# Designing a minibinder for an Actinomycetota methyltransferase

The target is a methyltransferase from Actinomycetota.

Target sequence: MNVLRDTHRALVPGGLLLDFHPISPPWPRVVARSGELGELRYQQFLDDLRATEGGMAETVRLGLFEPVASRTHEIAEHYDDPDDLLETWSNDEEEWMSVELERRLRSTAGPVDVVERLVFRLYRRLDVS

Starting binder: MIYLPVGSPLHFFLLIQEEMSEEEAIDFAIDLADLIREKRPKTEEEYLEVLEEVNKKYGFGKVEVINKYYLNQ

Every structure and binding outcome here is computed rather than measured.

## The paired strand and first helix

What does p.Leu14Val/p.Ala25Leu do to the starting binder?

Prediction: Computed binding drops sharply, so the start remains the incumbent, the design on which the next mutant is built. Binder Val14 keeps the strand's backbone hydrogen bond to target Leu18 but stops packing against it. In the binder's first helix, Leu25 reaches target Leu16 as well as Leu122, possibly crowding a tight spot.

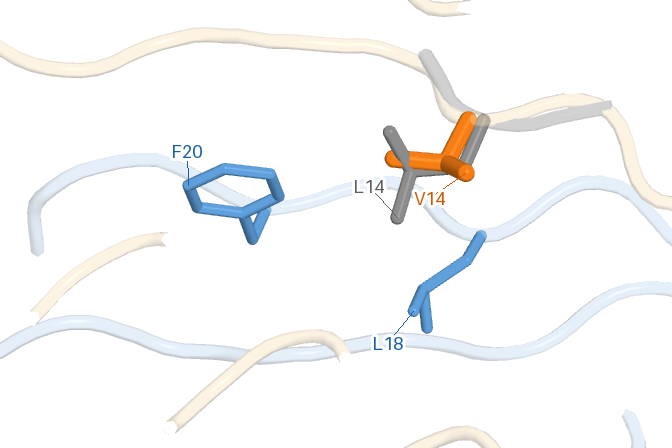
The p.Leu14Val site, with the old side chain gray, the new one orange, and target Leu18 and Phe20 blue. Only one of the repeated predictions is pictured each time, with dashes for its possible hydrogen bonds; the text goes by what most predictions agree on, which may be fewer bonds.

How does the helix respond to p.Glu22Asp/p.Ala29Arg?

Prediction: The pair is predicted to impair binding severely. The mutant cannot be placed reliably, so its contacts are unknown. Binder Ala29 lay against target Leu18, Phe20 and Phe120, a hydrophobic patch that probably disfavors a long, charged side chain.

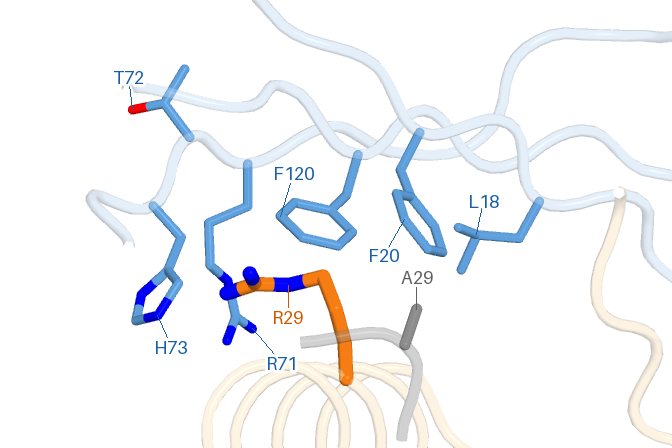
The p.Ala29Arg mutation, overlaid on the incumbent's pose, near target Leu18, Phe20 and Phe120.

What if p.Leu10Ala/p.Gln17Ala trims the loops flanking the strand?

Prediction: Computed binding goes down steeply. Binder residue 10 leaves target Phe20, while binder residue 17 gives up target Leu11 and hydrogen bonds to the backbone of Ala10 and Val12. Both alanines appear too short to reach.

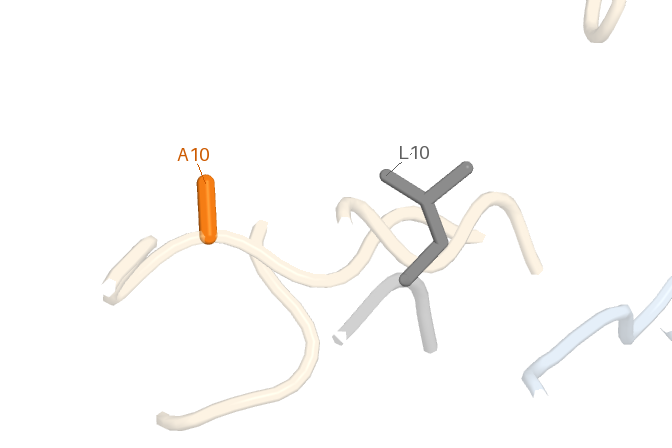
The p.Leu10Ala site, with the old binder superposed on the new pose and no target residue near enough to draw.

What comes of adding aromatic rings through p.Pro9Phe/p.Glu22Tyr?

Prediction: Computed binding is essentially unchanged, and the incumbent stays. Binder Phe9 trades target Tyr42 for Pro22 and Pro28, while binder Tyr22 adds target Leu16. Both rings seem to fit without offering a net benefit.

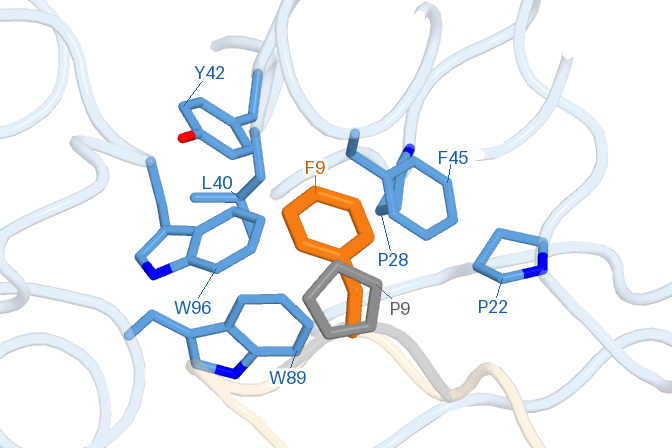
The p.Pro9Phe mutation among target Pro22, Pro28, Tyr42, Phe45, Trp89 and Trp96.

How does p.Ala29Trp/p.Arg37His fare in the helix?

Prediction: Modelled binding falls a long way. Binder His37 lacks the arginine's salt bridges to target Glu77 and Glu116. The binder also shifts, perhaps to accommodate its bulky Trp29, and its Asp27 loses the salt bridge to target Arg71.

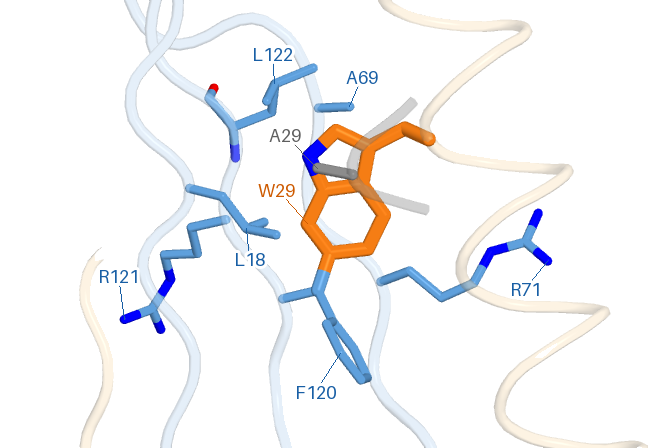
The p.Ala29Trp site near target Leu18, Arg71 and Phe120, with the old binder superposed on the new pose.

## The loops around the strand and helix

What follows from p.Val6Pro/p.Phe12Tyr, in a loop and the strand?

Prediction: These mutations are predicted to improve binding, and both enter the incumbent. Binder Tyr12 preserves the backbone hydrogen bond and packing with target Phe20, while binder Pro6 only grazes target Thr88, where valine packed. These contacts do not explain the gain, though proline may stiffen the loop in a useful shape.

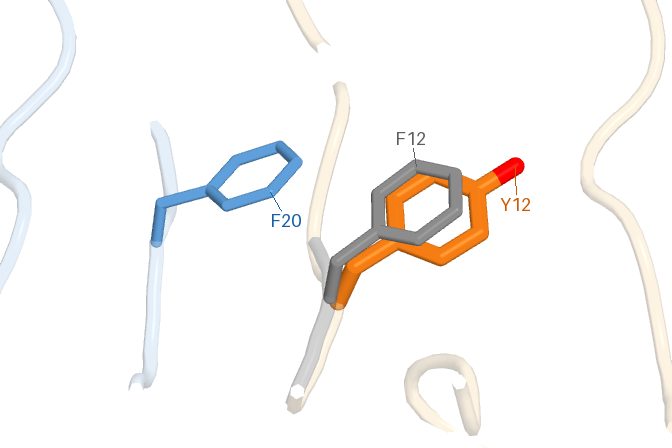
The p.Phe12Tyr mutation beside target Phe20.

Where does p.Gln17Asn/p.Val65Leu take this design?

Prediction: Computed binding goes up, making this mutant the incumbent. Binder Asn17 retains the hydrogen bonds to the target backbone at Ala10 and Val12 and now also rests against Val12. On the binder's second strand, Leu65 brushes target Phe20, where valine had no lasting contact. Either mutation could be responsible.

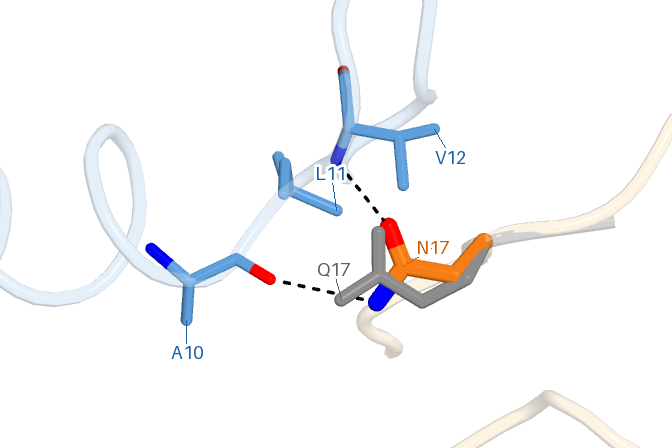
The p.Gln17Asn mutation beside target Ala10, Leu11 and Val12.

Does the loop pair p.Ser8Ala/p.Arg40Lys make a difference?

Prediction: Computed binding holds about level, and neither mutation is kept. Binder Ala8 skims target Trp89 and Trp96 as serine did. Binder Lys40 loses a hydrogen bond to target Tyr79 but otherwise mimics arginine.

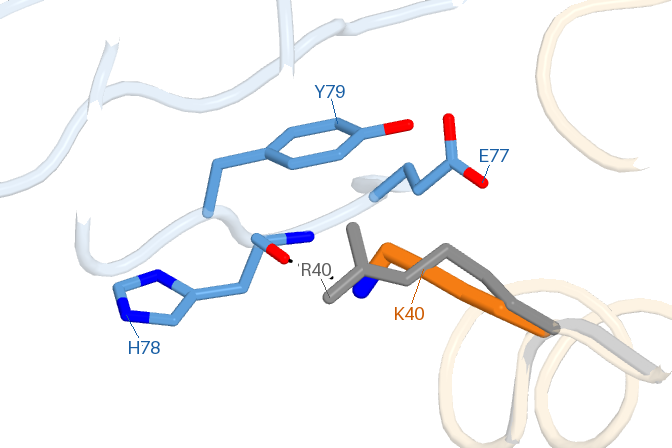
The p.Arg40Lys mutation near target Glu77, His78 and Tyr79.

What about the same lysine in p.Pro6Val/p.Arg40Lys?

Prediction: This combination is predicted to impair binding. Binder Lys40 behaves as before, and binder Val6 has no stable contact with the target. Since lysine was tolerated in the previous mutant, suspicion falls on removing the proline.

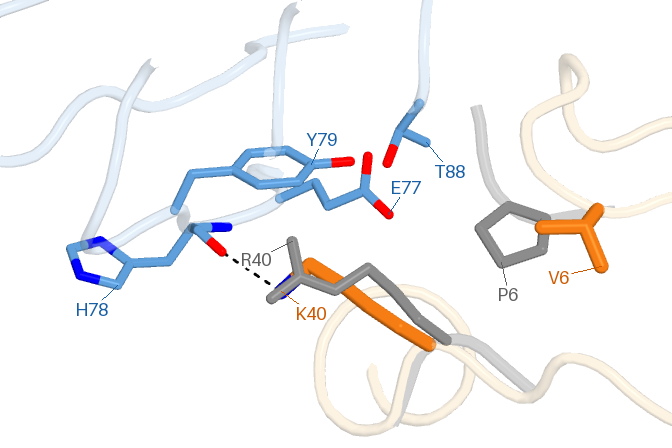
The p.Pro6Val/p.Arg40Lys sites with target Glu77, His78, Tyr79 and Thr88.

What happens with p.Pro6His/p.Ala25Leu?

Prediction: A large drop in computed binding follows. Binder His6 packs against target Thr88 and makes a backbone hydrogen bond to Asn91, and binder Leu25 adds target Leu16 and Leu18. Yet binder Ile26 leaves target Ala69, as in the earlier Leu25 mutant, suggesting that the added bulk disturbs how the helix sits.

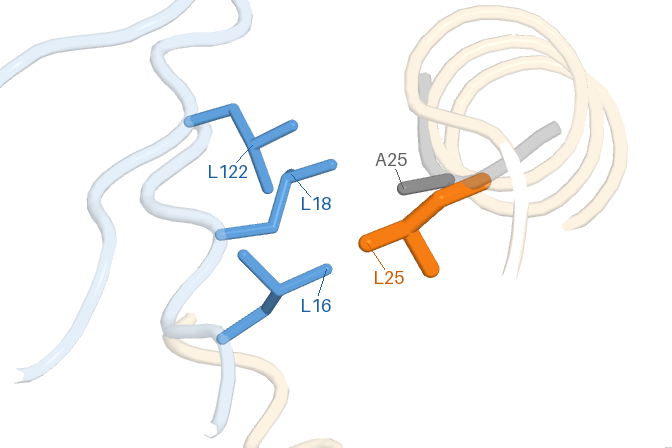
The p.Ala25Leu mutation against target Leu16, Leu18 and Leu122.

How does p.Pro9Leu/p.Asp27Ser compare with the incumbent?

Prediction: It is expected to impair binding greatly. Binder Leu9 exchanges target Phe45 and Trp96 for Pro22, Trp89 and Glu116, and binder Ser27 loses the salt bridge to target Arg71. The rearranged loop, the missing charge or both may matter.

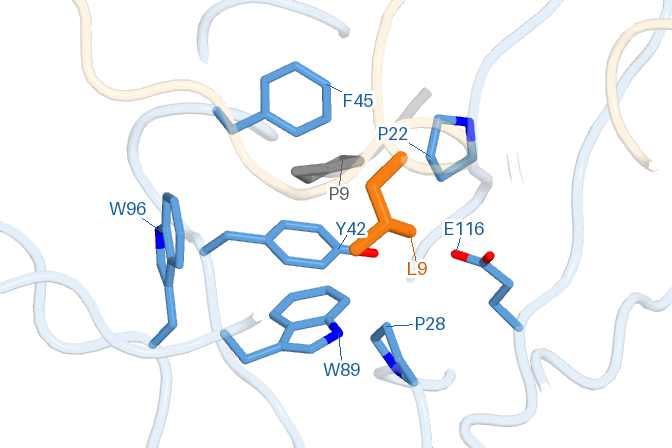
The p.Pro9Leu mutation among target Pro22, Tyr42, Phe45, Trp89, Trp96 and Glu116.

What is the effect of p.Gly7Leu/p.Glu22Asp?

Prediction: Computed binding goes down. Binder Leu7 loses glycine's light contacts with target Thr88, Trp89 and Trp96. Binder Asp22 keeps the incumbent's salt bridge to target Arg124 but no longer reaches Val68, so conserving charge need not conserve packing.

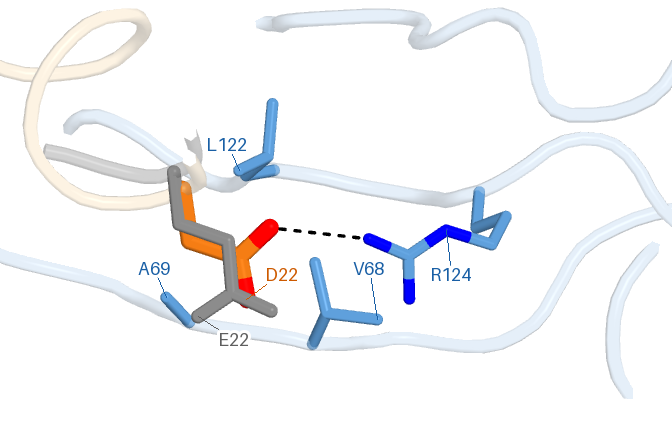
The p.Glu22Asp mutation near target Val68, Leu122 and Arg124.

## The packing faces of the strand and helices

How does p.Leu15Met/p.Asn17Ser play out around the strand's end?

Prediction: Modelled binding declines. Binder Met15 adds target Ala10 to its contacts with Thr7 and Leu11, but binder Ser17 loses the hydrogen bonds to the target backbone. Like alanine earlier, serine probably lacks the reach of an amide side chain.

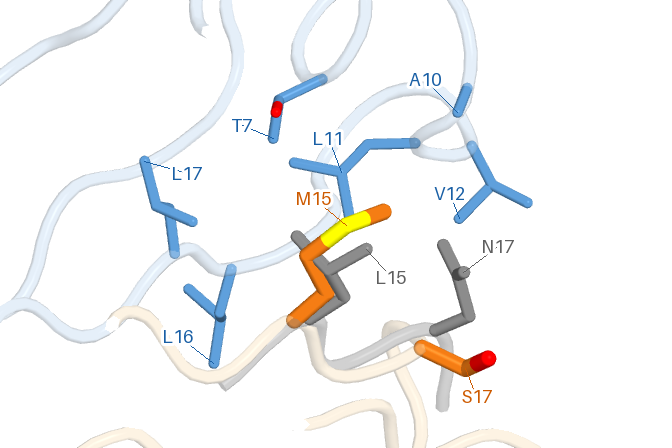
The p.Leu15Met/p.Asn17Ser sites with target Thr7, Ala10, Leu11 and Val12.

What if neighboring helix positions change, as in p.Ala25Asn/p.Ile26Val?

Prediction: Computed binding falls far below the incumbent's. Binder Asn25 puts a polar group by the target's hydrophobic Leu122, a likely mismatch. Binder Val26 still touches target Arg71 but loses Ala69 and Ser70.

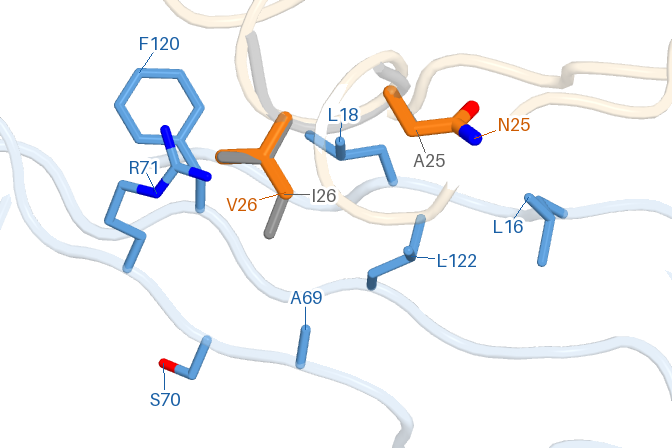
The p.Ala25Asn/p.Ile26Val sites with target Ala69, Ser70, Arg71 and Leu122.

What does p.His11Tyr/p.Ala29Arg bring?

Prediction: It is predicted to impair binding heavily. Binder Tyr11 keeps target Phe45 but loses His21, Thr52 and the hydrogen bond to Asp19. Binder Arg29 lies against target Leu18, Phe20 and Phe120, where its charge is probably costly.

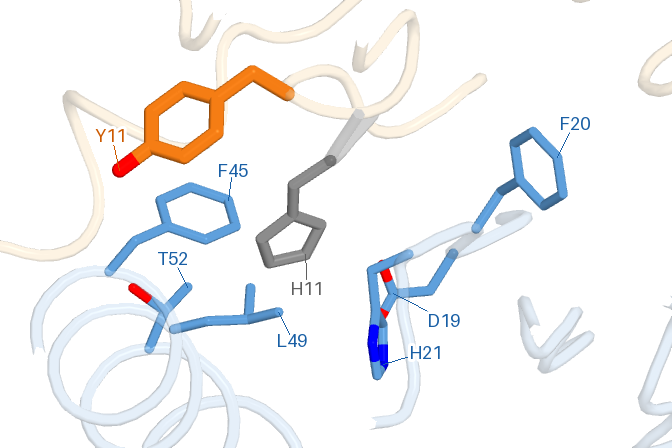
The p.His11Tyr mutation near target Asp19, His21, Phe45 and Thr52.

How do the first and third helices take p.Glu22Gly/p.Leu71Val?

Prediction: Computed binding decreases. Binder Val71 still meets target Val3, whereas binder Gly22 loses target Val68 and the Arg124 salt bridge and scarcely reaches Leu122. Glycine, which also tends to destabilize helices, is the likelier cause.

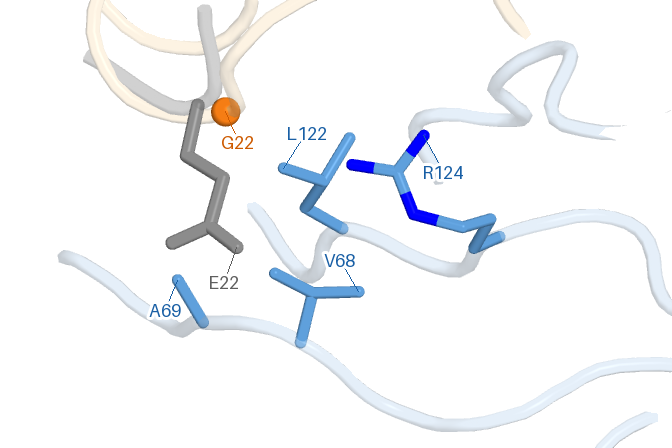
The p.Glu22Gly mutation near target Val68, Leu122 and Arg124.

What results from p.Leu15Ile/p.Ile30Ser?

Prediction: The pair is expected to impair binding. Binder Ile15 touches target Thr7 and Leu11 as leucine did. Binder Ser30 keeps target His73 and Phe120 but loses Arg71, suggesting that a small polar residue covers this surface less well.

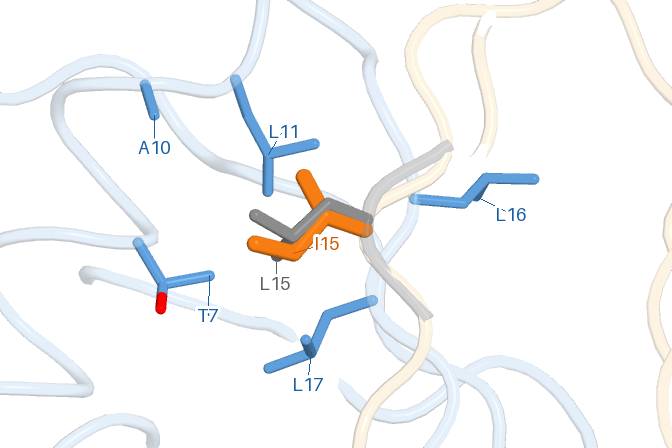
The p.Leu15Ile mutation beside target Thr7 and Leu11.

And what of p.Leu14Lys/p.Leu71Pro?

Prediction: Computed binding goes down sharply. Binder Lys14 retains its backbone hydrogen bond and packing with target Leu18, but binder Pro71 loses target Val3 and the binder moves. Charge on a hydrophobic surface and proline in a helix are both plausible causes.

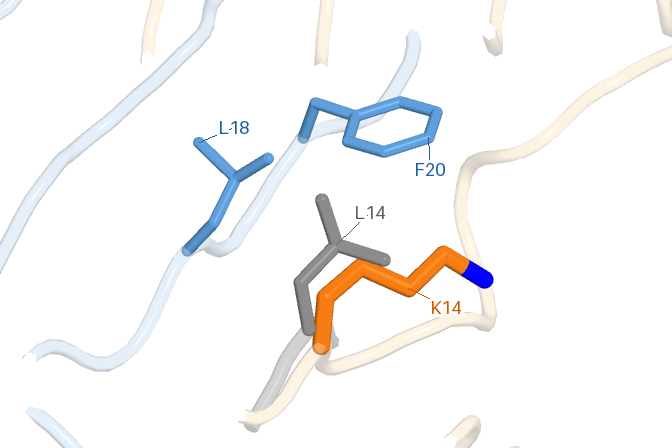
The p.Leu14Lys mutation beside target Leu18 and Phe20.

## The whole interface

The best design overall carries p.Val6Pro/p.Phe12Tyr/p.Gln17Asn/p.Val65Leu. It is predicted to bind better than the start, with a confidently modelled interface.

Final binder: MIYLPPGSPLHYFLLINEEMSEEEAIDFAIDLADLIREKRPKTEEEYLEVLEEVNKKYGFGKVELINKYYLNQ

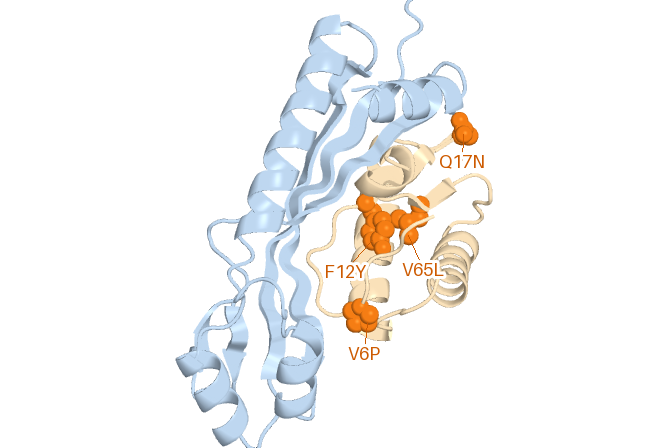
The final complex, with the target pale blue, the binder pale orange and side chains changed from the start as orange spheres.

Because mutations came in pairs, preferences at single positions are inferences. The predictions favor a binder strand whose residues 12, 14 and 16 pair with the backbone of target Phe20, Leu18 and Leu16, with hydrophobic side chains along it and leucine at 14. In the binder's loops, they favor proline at 6, leucine at 10, histidine at 11 facing target Asp19, and an amide at 17 to reach the target backbone.

On the binder's first helix, they favor alanine at 25 and 29 and isoleucine at 26 and 30. Around these, binder Glu22, Asp27 and Arg37 complement target Arg124, Arg71 and Glu116, although tyrosine appears tolerated at binder position 22. The binder changes to avoid are bulk or charge at 25 and 29, short side chains that fall out of reach at 10, 17, 22, 26 and 30, and extra contacts gained at the expense of how the helix sits.